# Mutating a nanobody against a YlbF family regulator

The target is a YlbF family regulator from Enterococcus, possibly a single domain of it: MIYDEAFFEIEDQIDSLVTVIKASETCRNYQIAKQTMHQDPVAQELMRTFSEKKLDFERIEAYGAYAPDFKEKKRAMRTAKRQLDLNEQVSEYRWSETQLQRLLDELTVAISTCFSPTVKVDAGSPFFQSKSSCGGNCHARG

The starting binder is a 114-residue nanobody: QVQLVETGGGLVQPGGSLRLSCTASGFTGKIYIATWYRQAPGKQRELVAVIFTLTGVANYTDSVRGRFTISRDNTKNMVYLQMNSLKPEDTAVYYCNVNLGPSWGQGTQVTVSS

Structure prediction before any mutation:
Amino acid sequence: MIYDEAFFEIEDQIDSLVTVIKASETCRNYQIAKQTMHQDPVAQELMRTFSEKKLDFERIEAYGAYAPDFKEKKRAMRTAKRQLDLNEQVSEYRWSETQLQRLLDELTVAISTCFSPTVKVDAGSPFFQSKSSCGGNCHARG
Amino acid sequence: QVQLVETGGGLVQPGGSLRLSCTASGFTGKIYIATWYRQAPGKQRELVAVIFTLTGVANYTDSVRGRFTISRDNTKNMVYLQMNSLKPEDTAVYYCNVNLGPSWGQGTQVTVSS
């Protein structure tokens, strides 16, 4: 396959930007928050608990209404998820991840515009616009 | 067809300041990423600064961090590079780019010399 000069110009710019993003404060904040969460014993226990309850629910999920403990295991999973999400270190990790994803989405849109300037592209991650607007977290914190 | 015009270069003494401007014309979409590059004689073009316009986040190569500031006027499709504490090694032709486009302007010469 033969690429034209315009293709190589775009590729070179992407390579330069990836280098700068890796060195960015946004990326650094994400790495710090990730490490802090992984080193926090409370956050780690909450993650283990959620994983356990999620697995318990997934084991019986295929049976749906025929599983007599379906609602119980679903509620246990959701309760564990809520406790995990309320943890400060987990919350900081999720926030920093969202900020990094927003930068990557902008890059993705710019790349798409280079190849198809008339085609509209949704910015990658769902944003969880409800989560980015933090309906639960932002609302709960006021 | 995006056309890029860089202005604001010139001759300045070490420690001086310059403000570069970039006008993008023929552009019908939004600017998501704006960048400044520079190319010194005999060297490859290198990224100097980038701004992500939705978040407002700016980043710089190490050699200019703390001395250069990239900014954008959201109302005029203009991109700026404020260069302070200029050094002889900043001597180069400076180019802007928007949205990673393959087109380049003629650039603007910055010369830092005694």

The site is mostly helical and combines two stretches of the target, Ala6 to Ser24 and Arg102 to Pro117. The nanobody meets it with its three CDR loops and some framework residues, numbered here sequentially along the chain. Each candidate is made from the current lead, the best design so far, and compared with it. All structures and binding effects are model predictions, not experimental findings.

## Leu100→Asn

Problem: What happens when Leu100, in the binder's CDR3, becomes asparagine?

Solution: The candidate ranks far worse and has no reliable pose. Leu100 rests against target Gln13, Leu17 and Ala110, and its backbone hydrogen-bonds to Gln13. Asparagine is similar in size but polar, so it probably suits this largely hydrophobic spot poorly.

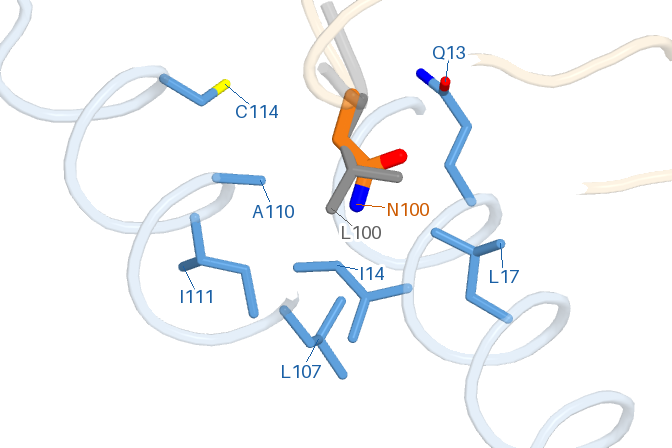
Leu100→Asn near target Gln13, Leu17 and Ala110, with the old side chain gray, the new one orange and target residues blue. Here and below, any dashes link polar atoms that lie close in one sampled model; only those that persist from model to model count as bonds in the text.

## Ile33→Trp and Thr53→Arg

Problem: How do larger side chains fare at CDR1 position 33 and CDR2 position 53?

Solution: Predicted affinity decreases sharply, and the binder cannot be placed with confidence. In the lead, Ile33 touches target Leu17, Leu107 and Ala110, while the Thr53 backbone bonds to target Glu106. Tryptophan may be too bulky, but arginine could also be responsible.

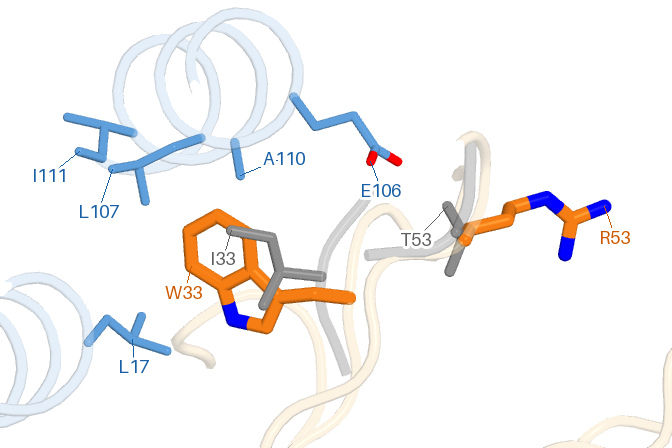
Ile33→Trp and Thr53→Arg beside target Leu17, Glu106, Leu107 and Ala110.

## Tyr32→Arg and Leu100→Tyr

Problem: What follows from arginine in CDR1 together with tyrosine in CDR3?

Solution: This pair is far inferior by the score and yields no dependable pose. Arginine replaces a ring that lies against target Val109, and tyrosine brings a larger, rigid group to the Leu100 site. Either could upset the nonpolar packing.

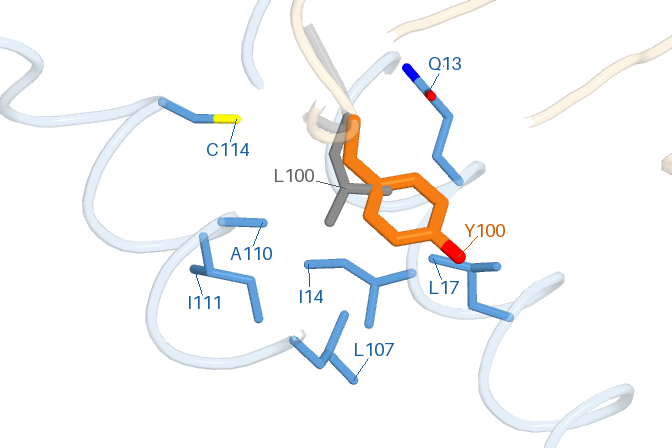
Leu100→Tyr laid onto the earlier design's pose, near target Gln13, Leu17 and Ala110.

## Ile33→Val and Thr53→Val

Problem: How does the binder respond to valine at both 33 and 53?

Solution: It ranks better and becomes the current lead. Val33 touches only target Ala110, and Val53 keeps the backbone bond to target Glu106. Binder Leu100 trades Ala110 for target Ile14 and Leu107, and binder Thr55 adds a backbone bond to Glu106. A smaller residue at 33 may let Leu100 settle differently, though neither mutation can be credited alone.

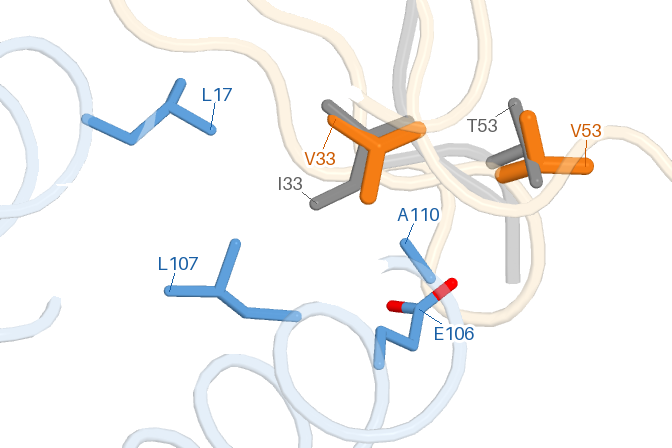
Ile33→Val and Thr53→Val beside target Leu17, Glu106, Leu107 and Ala110.

## Leu100→Gln

Problem: Can glutamine, which is longer than asparagine, stand in for Leu100?

Solution: The candidate ranks far worse, with no trustworthy pose. The lead's Leu100 sits among target Gln13, Ile14, Leu17 and Leu107. Both amides fare badly here, which suggests that this site needs a nonpolar side chain.

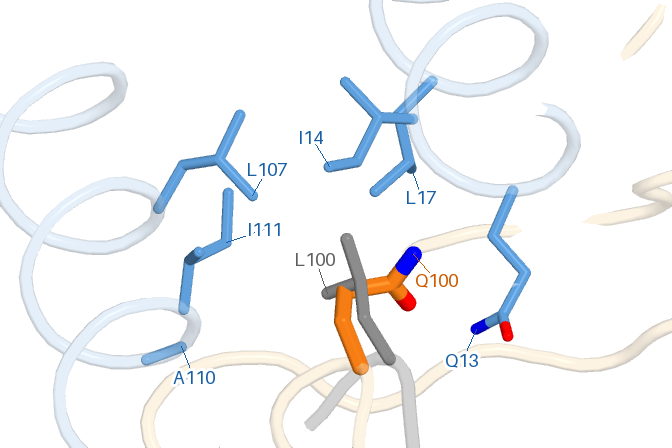
Leu100→Gln among target Gln13, Ile14, Leu17 and Leu107.

## Val33→Lys and Leu54→Asn

Problem: What do lysine in CDR1 and asparagine in CDR2 do together?

Solution: Predicted affinity drops steeply, and the pose becomes uncertain. Val33 faces target Ala110, while Leu54 lies against target Glu106 and bonds to it through the backbone. Burying a lysine charge near Ala110 is a plausible cost, but the asparagine may contribute.

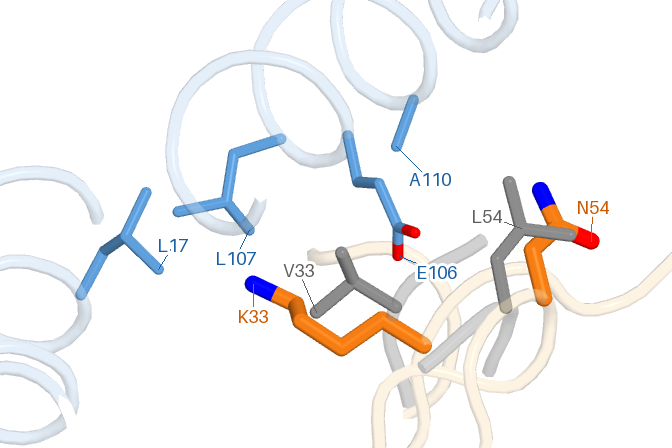
Val33→Lys and Leu54→Asn near target Glu106, Leu107 and Ala110.

## Thr55→Glu

Problem: What is the effect of a negative charge at CDR2 position 55?

Solution: Predicted affinity increases, and Glu55 is carried forward. It keeps the packing on target Arg102 and Leu103 and the backbone bond to target Glu106, but loses threonine's other hydrogen bond to Glu106 and brings a like charge close to it. Binder Tyr32 gains contact with Glu106 and binder Leu100 with target Ile111, while binder Tyr37 leaves target Gln13.

Attraction to Arg102 might help, but no salt bridge appears, so the local contacts do not clearly explain the gain.

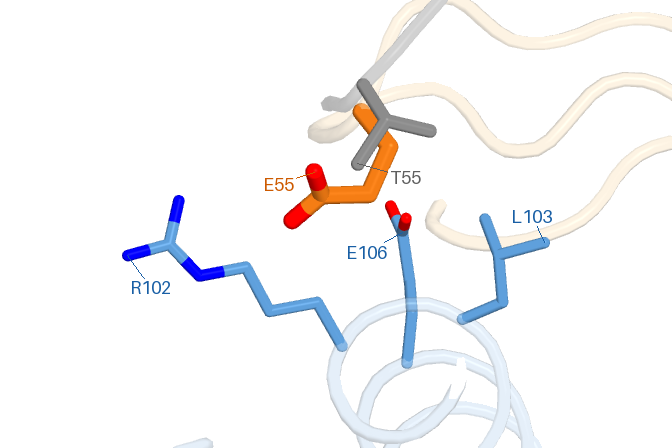
Thr55→Glu beside target Arg102, Leu103 and Glu106.

## Val53→Asn and Leu54→Lys

Problem: How do two polar replacements fare side by side in CDR2?

Solution: The candidate is inferior by the score. Both positions lose their backbone bonds to target Glu106: Asn53 only grazes it, though Lys54 still rests against it. Binder Tyr32 also leaves target Glu106 and Ala110, and binder Glu55 leaves target Arg102. New contacts from binder Phe52 to target Leu107 and binder Leu100 to target Cys114 apparently do not compensate.

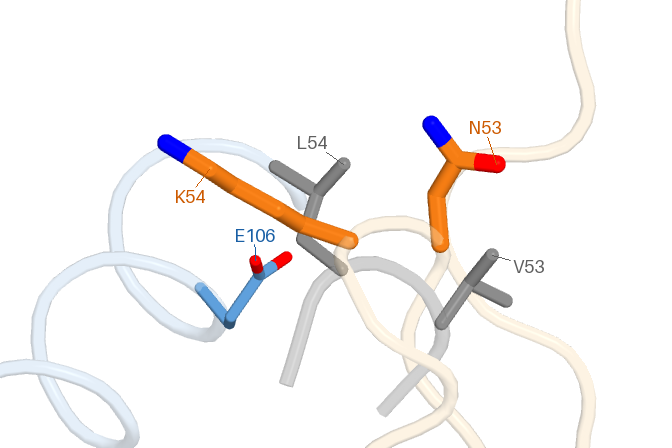
Val53→Asn and Leu54→Lys next to target Glu106.

## Leu54→Ile

Problem: Does it matter where the side chain at CDR2 position 54 branches?

Solution: The ranking is about the same, so Leu54 stays. Isoleucine preserves both the packing and the backbone bond to target Glu106, as might be expected of so similar a residue.

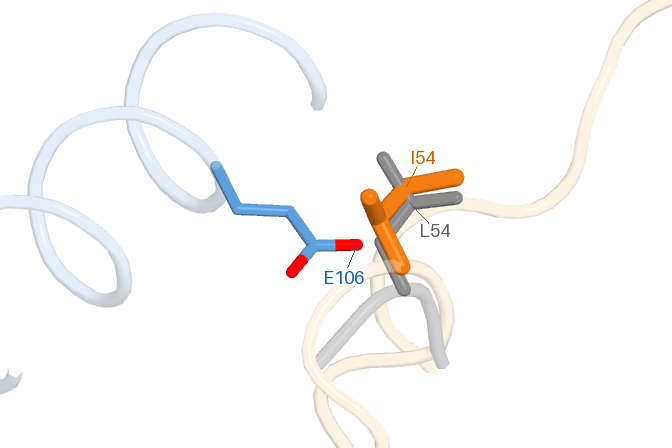
Leu54→Ile next to target Glu106.

## Leu54→Phe and Asn59→Tyr

Problem: What do aromatic rings bring to these two CDR2 positions?

Solution: Predicted affinity is essentially unchanged, and the lead stands. Phe54 holds target Glu106 as leucine does. Tyr59 extends beyond target Val20 to Ser24 and Leu103 and hydrogen-bonds to target Thr26. Binder Phe52 gains target Leu107, but binder Val57 loses Leu103. Added contacts do not automatically improve a design.

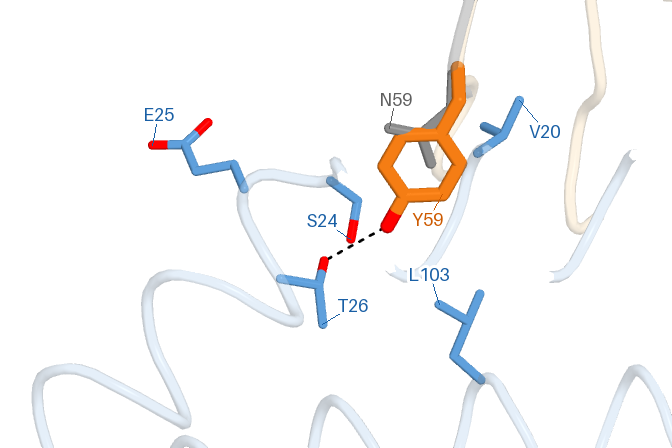
Asn59→Tyr near target Val20, Ser24, Thr26 and Leu103.

## Asn97→Gln and Pro102→Val

Problem: How does CDR3 take a longer amide and the loss of its proline?

Solution: The candidate ties with the lead and is not kept. Position 97 hardly reaches target Gln13 with either amide, while Val102 adds target Ile10 to the contact with Ala6. Binder Leu100 gains Ile10 and target Ala110 but loses target Leu107 and its backbone bond to Gln13. The salt bridge from binder Arg45 to target Glu9 also disappears, so gains and losses may cancel.

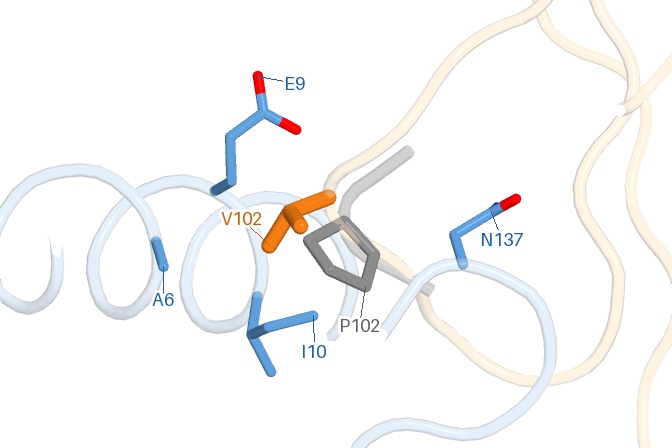
Pro102→Val near target Ala6, Glu9 and Ile10.

## Val33→Ile and Pro102→Glu

Problem: What if isoleucine returns to CDR1 while CDR3 takes a glutamate?

Solution: Predicted affinity decreases. Ile33 regains target Leu17 and Leu107, but binder Tyr32 loses target Ala110. Glu102 makes no lasting contact, whereas proline touches target Ala6. A charge may be unsuited to that small nonpolar surface, although the isoleucine could share the blame.

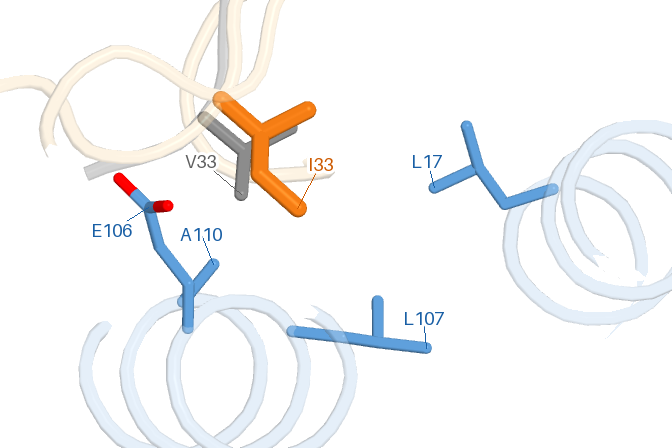
Val33→Ile beside target Leu17, Leu107 and Ala110.

## Asn59→Leu and Gly101→Thr

Problem: How does leucine in CDR2 combine with threonine in CDR3?

Solution: This candidate is superior by the score and takes over as the current lead. Leu59 touches target Ile21 and Ser24 as well as Val20, and Thr101 keeps the backbone bond to target Gln13. Binder Pro102 gains target Ile10, while binder Leu100 loses target Ile111. Leucine plausibly covers the hydrophobic patch better, and replacing glycine may stiffen the loop, but their shares are unknown.

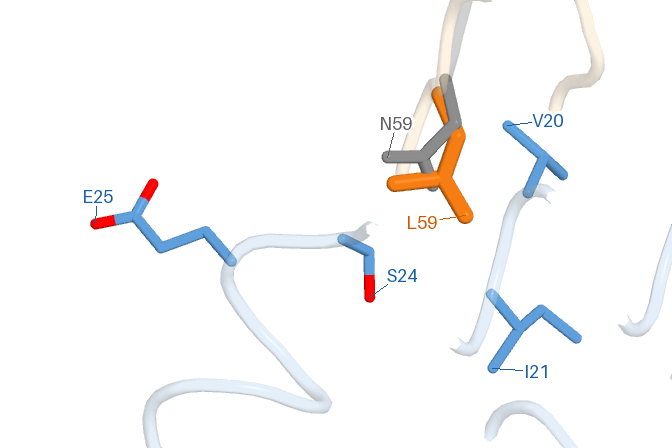
Asn59→Leu near target Val20, Ile21 and Ser24.

## Thr35→Asn

Problem: What does asparagine change at position 35, at the end of CDR1?

Solution: The candidate ranks about level with the lead, and Thr35 remains. Threonine only brushes target Leu17, and asparagine brushes Leu17 and Gln13. Neither seems close enough to contribute much.

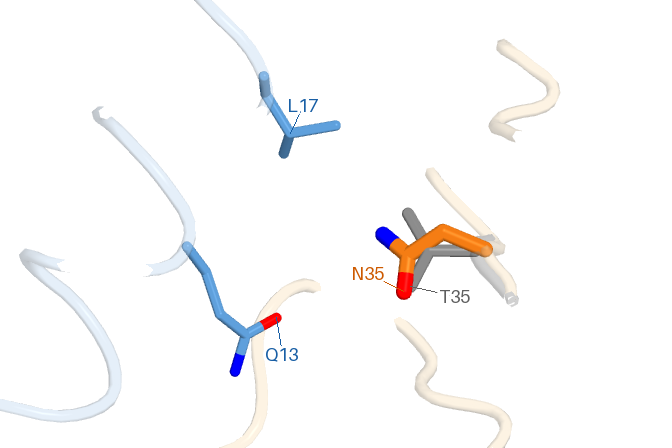
Thr35→Asn near target Gln13 and Leu17.

## Glu55→Leu and Thr101→Tyr

Problem: What comes of removing the charge in CDR2 and adding a ring in CDR3?

Solution: Predicted affinity holds steady, so neither mutation is kept. Leu55 retains the packing on target Arg102 and Leu103 and the backbone bond to Glu106, without the like-charge pairing. Tyr101 retains the backbone bond to target Gln13. Binder Tyr37 gains target Ser16, while binder Val53 loses its bond to Glu106. A negative charge at 55 therefore seems dispensable, at least alongside Tyr101.

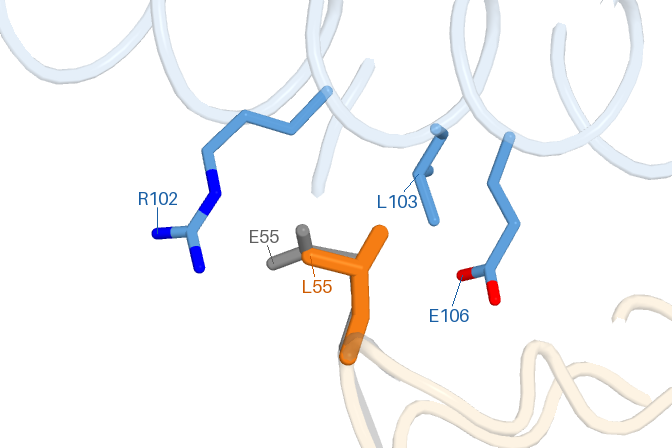
Glu55→Leu beside target Arg102, Leu103 and Glu106.

## Leu54→Lys

Problem: How does lysine at CDR2 position 54 fare on its own?

Solution: It ranks about the same, and Leu54 stays. Lys54 keeps the backbone bond to target Glu106 but loses the packing and forms no salt bridge. The backbone seems to matter more than the side chain here. That points to Asn53, or the combination, as the trouble in the earlier Asn53 and Lys54 pair, though the lead has changed since.

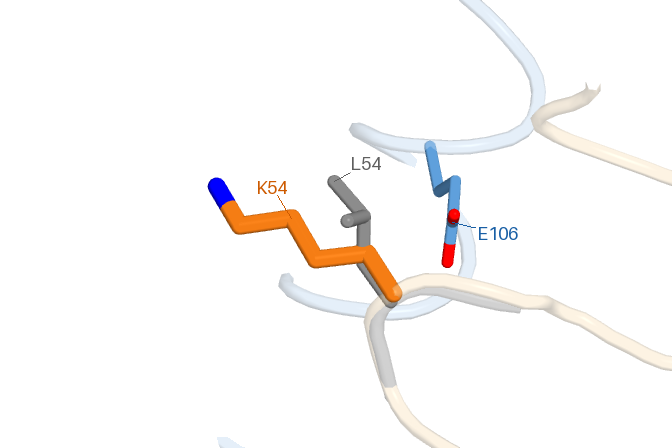
Leu54→Lys next to target Glu106.

## Phe52→Lys and Thr101→Asp

Problem: What happens with a positive charge in CDR2 and a negative one in CDR3?

Solution: The candidate is far inferior by the score, and no convincing pose emerges. Phe52 spans target Ile21, Leu103 and Glu106, bridging both stretches of the site, and lysine would put a charge on that mostly hydrophobic surface. This is a likely cause, but Asp101, at a position whose backbone bonds to target Gln13, may also hurt.

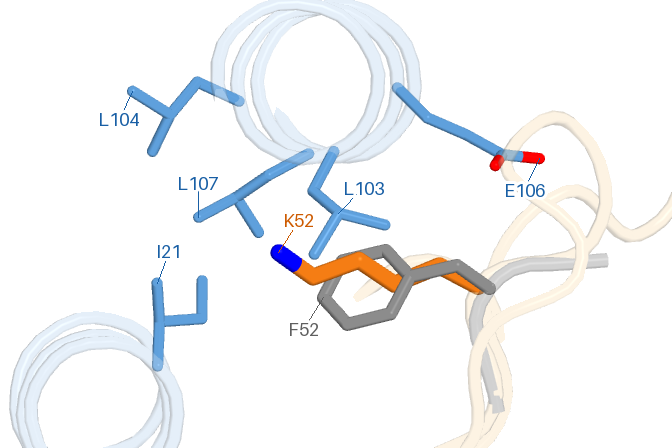
Phe52→Lys laid onto the earlier design's pose, near target Ile21, Leu103 and Glu106.

## The final design

The best design carries Ile33→Val, Thr53→Val, Thr55→Glu, Asn59→Leu and Gly101→Thr. It ranks far better than the start, and its interface is predicted with confidence.

Its sequence is: QVQLVETGGGLVQPGGSLRLSCTASGFTGKIYVATWYRQAPGKQRELVAVIFVLEGVALYTDSVRGRFTISRDNTKNMVYLQMNSLKPEDTAVYYCNVNLTPSWGQGTQVTVSS

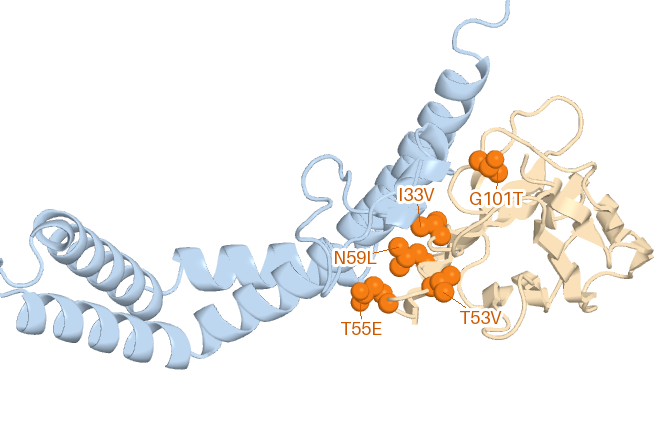
The whole final complex, with the target pale blue, the binder pale orange and the side chains that differ from the start as orange spheres.

## What this target wants

The predictions favor nonpolar side chains across the middle of the site. The clearest case is binder Leu100, set among target Ile14, Leu17 and Leu107. With less direct evidence, they favor Phe52 over target Ile21 and Leu103, a small valine at 33 facing target Ala110, Tyr32 against target Val109, and leucine at 59 on target Val20 and Ile21. Binder Leu47, Val50 and Val57 complete this surface but are untested.

The main polar anchors use the binder's backbone: positions 53 to 55 hold target Glu106, and 100 and 101 hold target Gln13. Valine suits 53 and glutamate outranks threonine at 55, while 54 accepts leucine, isoleucine, phenylalanine or lysine. At the edge, binder Arg45 and Trp104 engage target Glu9, and Pro102 covers target Ala6 and Ile10.

Above all, the predictions argue against polar amides at 100. Paired mutations also counsel against tryptophan or lysine at 33, tyrosine at 100, charges at 32, 52, 101 or 102, and changes that loosen the CDR2 backbone's hold on target Glu106.